# Designing a minibinder against a Paragonimus fatty-acid binding protein

A leucine on a short helix sat at the centre of this site, with valines and lysines nearby and a second leucine on a neighbouring loop. The target was a cytosolic fatty-acid binding protein domain-containing protein from Paragonimus, and the binder was a 65-residue miniprotein.

Target sequence: MRNELVKCTYVHIQTIRRTPLDLNTLFDLEVANYIKRGPIQSDVSTTVLDCLNRKSTTMSAFLGSWKLKSSDNFDAVLQKLGVNVVKRKLITSTKPEVTFTMDGDKMTMKTCSALKTTTITFEFGKEFDEHTADDRDVKSTVTKESENKLVHVQKHPDSVTTTIREVSGDTMTATVTVGDVKAVNTYHKE

Starting binder: SSDMEKSFSKMNDKELKKFEKDLEEEMSEHHHHHHHDDDEDNFFPFLRKMSGVVKRILKERKKKK

The central leucine was the target's L90, covered by F43, F46, L47 and M50 of the binder's second helix. The binder's first helix lay against the target's V85 and V86, and its N-terminal loop met the target's K89.

All structures and effects on binding were computed from a model of the interface, and none was measured. Each mutant was compared with its parent, the best design up to that point. Replacements always refer to binder residues.

## 1. F8I and M50E

Together, F8I and M50E greatly weakened predicted binding. In the parent, F8 had rested on the target's K89 and M50 on its L90. The mutant could not be placed reliably. Losing the ring or pressing a charge against leucine could each have been responsible, and the starting design remained the parent.

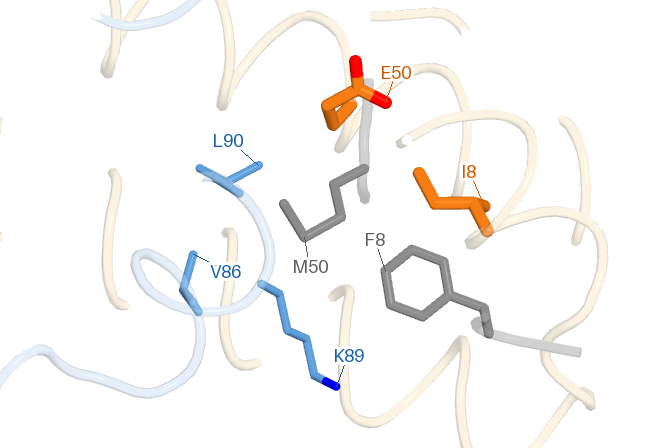
F8I and M50E near the target's V86, K89 and L90, with old side chains in gray, new ones in orange and target residues in blue. These views use one predicted model apiece and draw its polar contacts as dashes; the text follows the consensus of the predictions, so the two can differ.

## 2. M4R and L47M

The M4R and L47M replacements compromised predicted affinity. M4 had only grazed the target's L90 and S93, whereas R4 lay against S93. M47 kept leucine's contact with the target's L90 and also reached V86. These contacts did not explain the loss, and the pair was dropped.

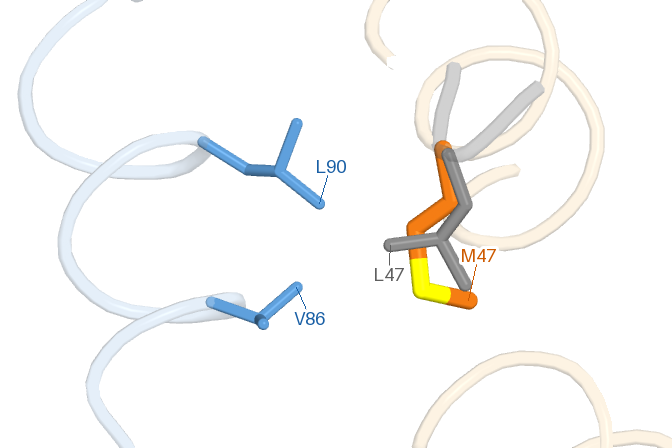
L47M beside the target's V86 and L90.

## 3. F8T and F19A

Introducing F8T and F19A sharply decreased modelled affinity. Both rings had touched the target's K89, and F19 had also covered V85 and V86. No dependable complex emerged. The smaller side chains probably left this nonpolar surface uncovered, though their separate costs were unknown. Neither was kept.

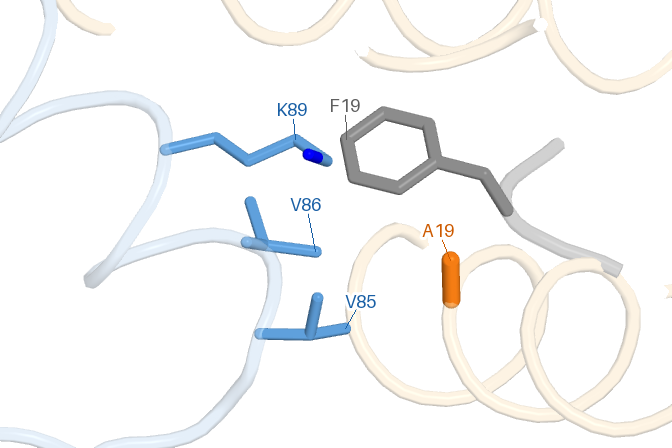
F19A beside the target's V85, V86 and K89.

## 4. K63A

K63A left predicted binding essentially unchanged. This position, near the end of the second helix, made no lasting contact with the target as either lysine or alanine. The parent was retained.

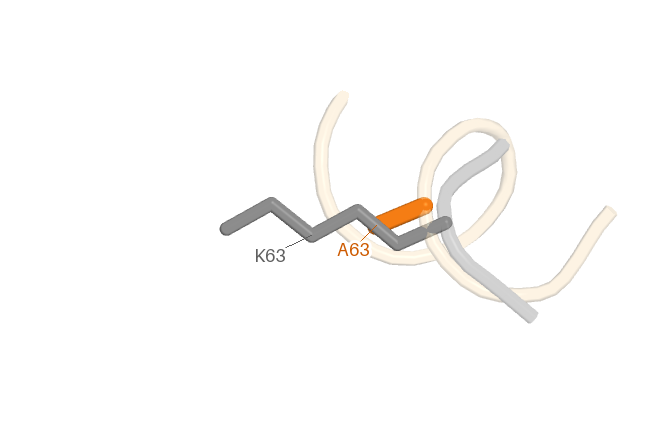
K63A, with no target residue close enough to be drawn.

## 5. N42W and L47S

The N42W and L47S pair severely compromised computed affinity. N42 had leaned on the target's L115 and L47 on its L90, but the mutant's position was uncertain. Tryptophan may have crowded the target's loop, or serine may have been too polar beside L90. Both were discarded.

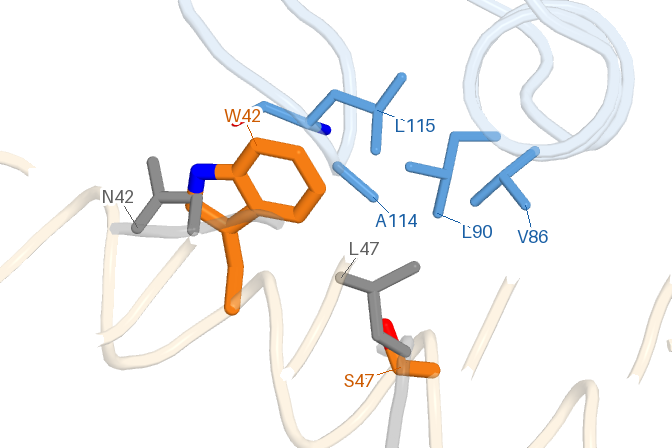
N42W and L47S near the target's V86, L90, A114 and L115.

## 6. S7T and F8Q

Introducing S7T and F8Q greatly decreased predicted affinity, and no reliable arrangement was found. S7 had hydrogen-bonded to the target's K89 while F8 lay against it. A ring can shield the hydrocarbon stem of lysine better than glutamine can, but S7T may also have contributed. The parent stood.

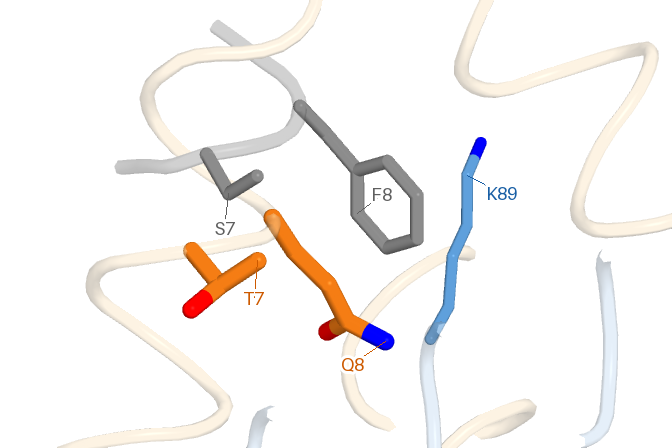
S7T and F8Q beside the target's K89.

## 7. E26S

E26S alone greatly weakened modelled binding. From the first helix, E26 had hydrogen-bonded to the target's N84, rested on V86 and K87, and formed a salt bridge with K87. The mutant had no trustworthy placement and was dropped. Serine was probably too short to span this patch.

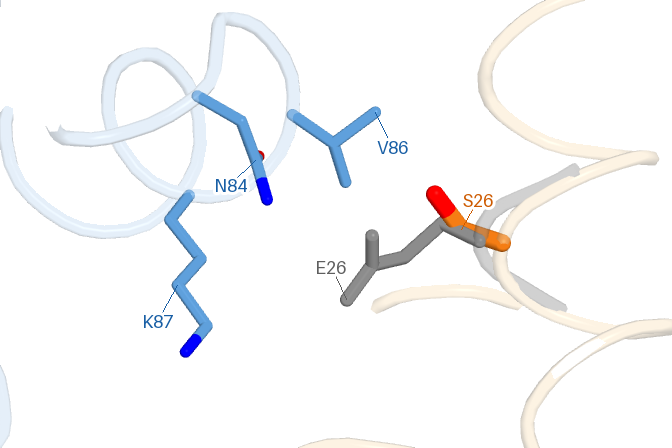
E26S near the target's N84, V86 and K87.

## 8. E26D

The E26D replacement severely compromised predicted affinity, leaving no dependable complex. Aspartate retained the negative charge but was one methylene shorter. Charge alone was therefore insufficient, and reach toward the target's N84, V86 and K87 probably mattered. E26 stayed.

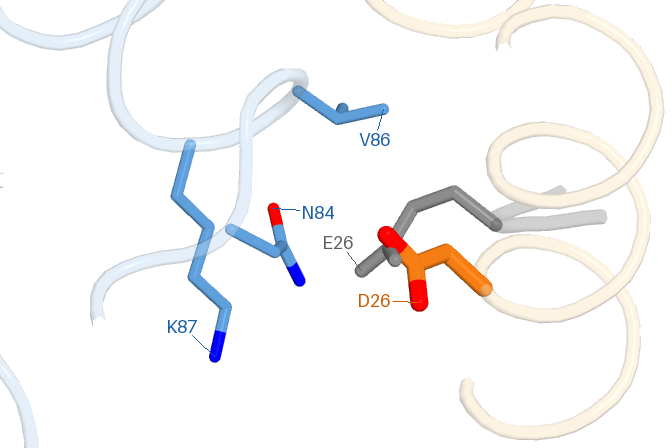
E26D near the target's N84, V86 and K87.

## 9. F46M

Introducing F46M increased predicted affinity. F46 had touched the target's L90, A114 and L115. M46 kept both leucines but gave up A114, and the binder's M50 gained contact with the target's K89. A flexible, unbranched chain may have fitted between the leucines better than a rigid ring. This mutant became the parent.

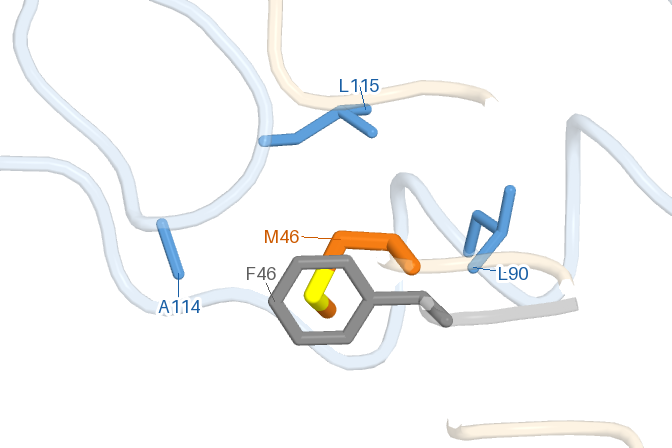
F46M among the target's L90, A114 and L115.

## 10. M50L

M50L weakened computed binding. M50 had spanned the target's K89 and L90, whereas L50 reached only L90. The binder's M4 settled against the target's S93, evidently without compensating. Methionine's extra length seemed useful here, and it was retained.

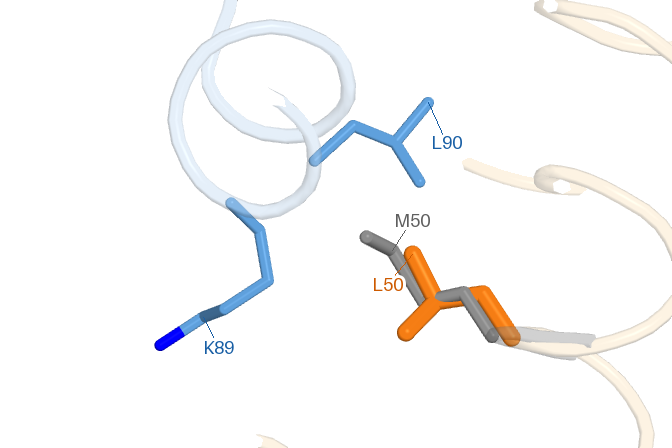
M50L near the target's K89 and L90, with the old binder laid onto the new pose.

## 11. F8R and M46I

The F8R and M46I pair severely compromised predicted affinity and could not be positioned with confidence. F8 had lain on the target's K89, which could repel arginine. M46 had fitted against the target's L90 and L115, where branched isoleucine might sit poorly. Either could explain the result, and neither was kept.

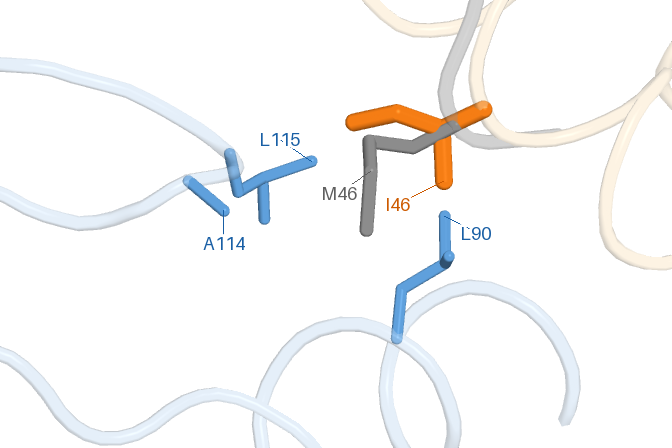
M46I near the target's L90, A114 and L115, with the mutant laid onto the parent's pose.

## 12. D41W

Introducing D41W decreased modelled affinity. D41 had only brushed the target's L115 and K116. W41 pressed against both, reached A133 and hydrogen-bonded to its backbone, while the binder's D3 gained a salt bridge with the target's K95. The added contacts did not account for the decline, a reminder that a larger interface need not be a better one. D41 stayed.

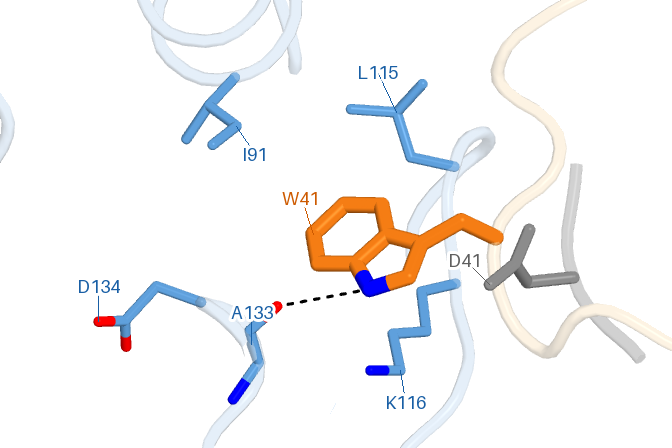
D41W near the target's L115, K116 and A133.

## 13. M4E and D41E

M4E with D41E weakened predicted binding. Where M4 had skimmed the target's S93, E4 rested on it and formed a hydrogen bond. E41 still brushed the target's L115 but no longer K116, and the binder's M46 gained contact with the target's A114. No clear cause emerged from these changes, and the pair was dropped.

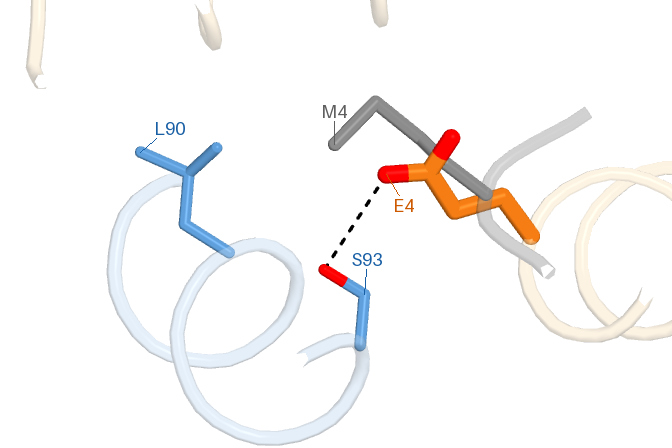
M4E near the target's L90 and S93.

## 14. F43Y and P45R

The F43Y and P45R pair boosted predicted affinity. Y43 kept phenylalanine's contacts with the target's K87 and L90 and added L115. P45 had made no steady contact, and R45 only grazed the target's A114. Elsewhere, the binder's D39 met the target's K116, while N42 lost its hydrogen bonds to the A114 and L115 backbone and its packing on L115.

Tyrosine may have covered the site better, or removing proline may have steadied the helix. Neither was tested alone, and both entered the new parent.

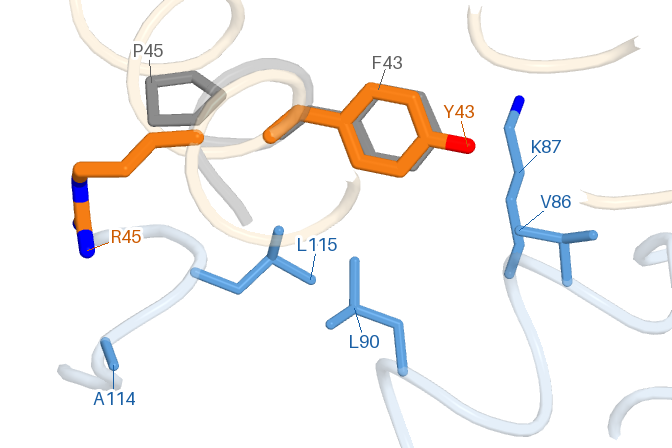
F43Y and P45R near the target's K87, L90, A114 and L115.

## 15. K6F and S7N

Introducing K6F and S7N increased computed affinity. K6 had lacked a stable contact, whereas F6 lay against the target's L90 and S93. S7 had hydrogen-bonded to the target's K89, and N7 did so through its backbone. The binder's D3 gained a backbone hydrogen bond with the target's K95, and M4 settled onto the target's L90 and A114.

The N-terminal loop appeared to close more snugly over the site, although credit belonged to the pair. This mutant became the parent.

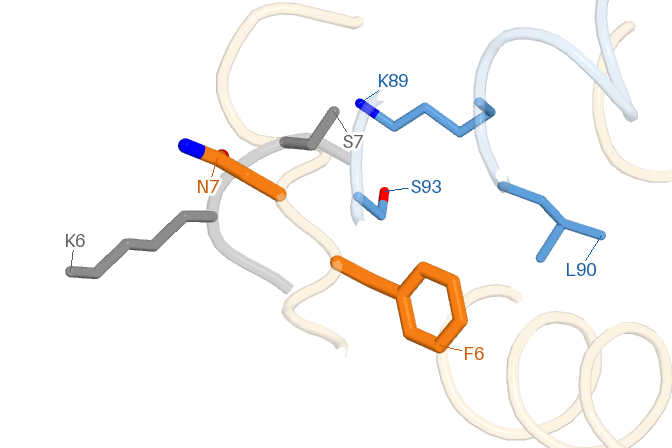
K6F and S7N near the target's K89, L90 and S93, with the old binder laid onto the new pose.

## 16. E26Q and L47A

E26Q with L47A left predicted binding about the same. Q26 rested on the target's V86, as E26 had. A47 only skimmed the target's L90, and the binder's M46 lost that contact. New contacts from the binder's M4 to the target's T94, and from N42 to the target's L115, may have compensated. The parent was kept.

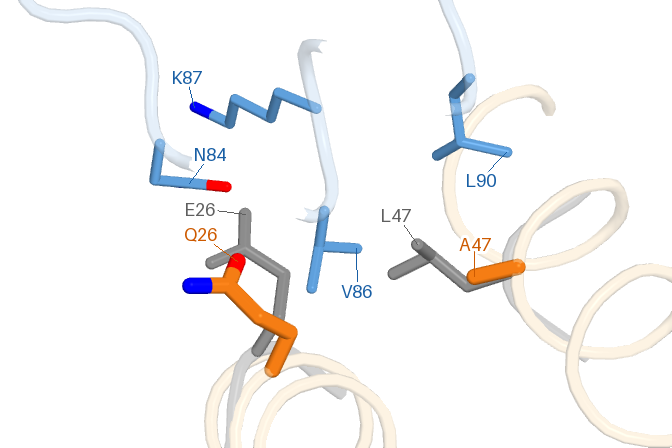
E26Q and L47A near the target's N84, V86, K87 and L90.

## 17. E26Q

The E26Q replacement alone spared modelled affinity. Glutamine preserved the contact with the target's V86 and added a hydrogen bond to N84. Set beside the serine and aspartate mutants, this suggested that length mattered more than charge. Those had been made in an earlier parent, however, whose salt bridge to the target's K87 had since disappeared. E26 was retained.

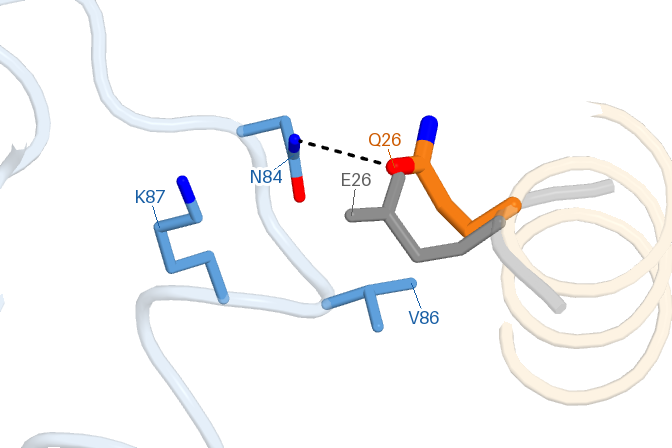
E26Q near the target's N84, V86 and K87.

## 18. N7E and N42E

Introducing N7E and N42E decreased predicted affinity. E7 lay against the target's S93 in place of the backbone hydrogen bond to K89. N42, which in this parent again hydrogen-bonded to the target's A114 and L115 backbone, gave way to a glutamate with no lasting contact. Glutamate lacks asparagine's side-chain donor, which may explain that loss.

The binder's D3 also lost the target's K95, and M4 left the target's L90 and S93. New contacts from the binder's M11 and Y43 to the target's K89 and L115, respectively, apparently fell short. Neither replacement was kept.

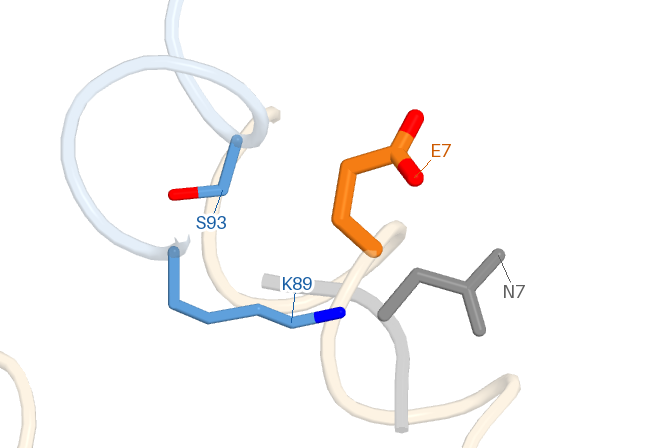
N7E near the target's K89 and S93.

## The resulting design

The best design was mutant 15, carrying K6F, S7N, F43Y, P45R and F46M. Its interface was modelled with confidence, and its predicted binding was far stronger than that of the starting design.

Final binder: SSDMEFNFSKMNDKELKKFEKDLEEEMSEHHHHHHHDDDEDNYFRMLRKMSGVVKRILKERKKKK

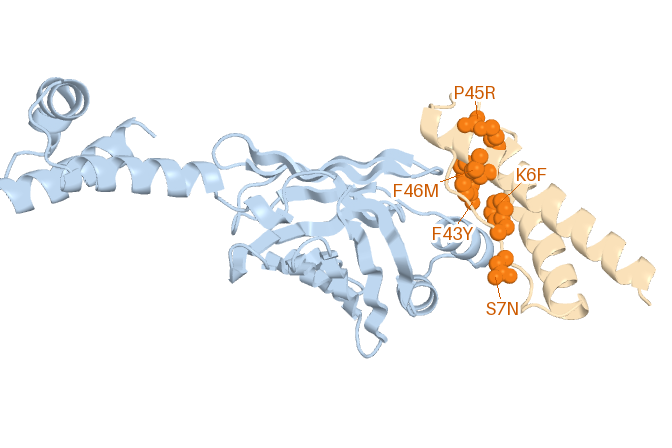
The whole final complex, with the target in pale blue, the binder in pale orange and side chains that differ from the start as orange spheres.

## What the predictions favored

The predictions favored nonpolar cover around the target's L90, supplied by the binder's M4, F6, Y43, M46, L47 and M50. Methionine suited position 46, between the target's L90 and L115, and position 50, where it also reached K89. Position 47 tolerated alanine in a late parent, alongside E26Q.

Along the target's V85, V86 and K89, the preferred designs kept aromatic F8 and F19, although neither was replaced alone. Position 26 called for a side chain as long as glutamate or glutamine. At the edges, the binder's N-terminal backbone hydrogen-bonded to the target's K89, S93 and K95, while N42 offered an amide to the backbone of the target's A114 and L115.

The predictions argued against shortening position 26, placing leucine at 50 or adding tryptophan at 41. On the weaker evidence of paired replacements, they also disfavored removing the rings at 8 and 19, placing charges at 4, 7, 42 or 50, and putting isoleucine at 46.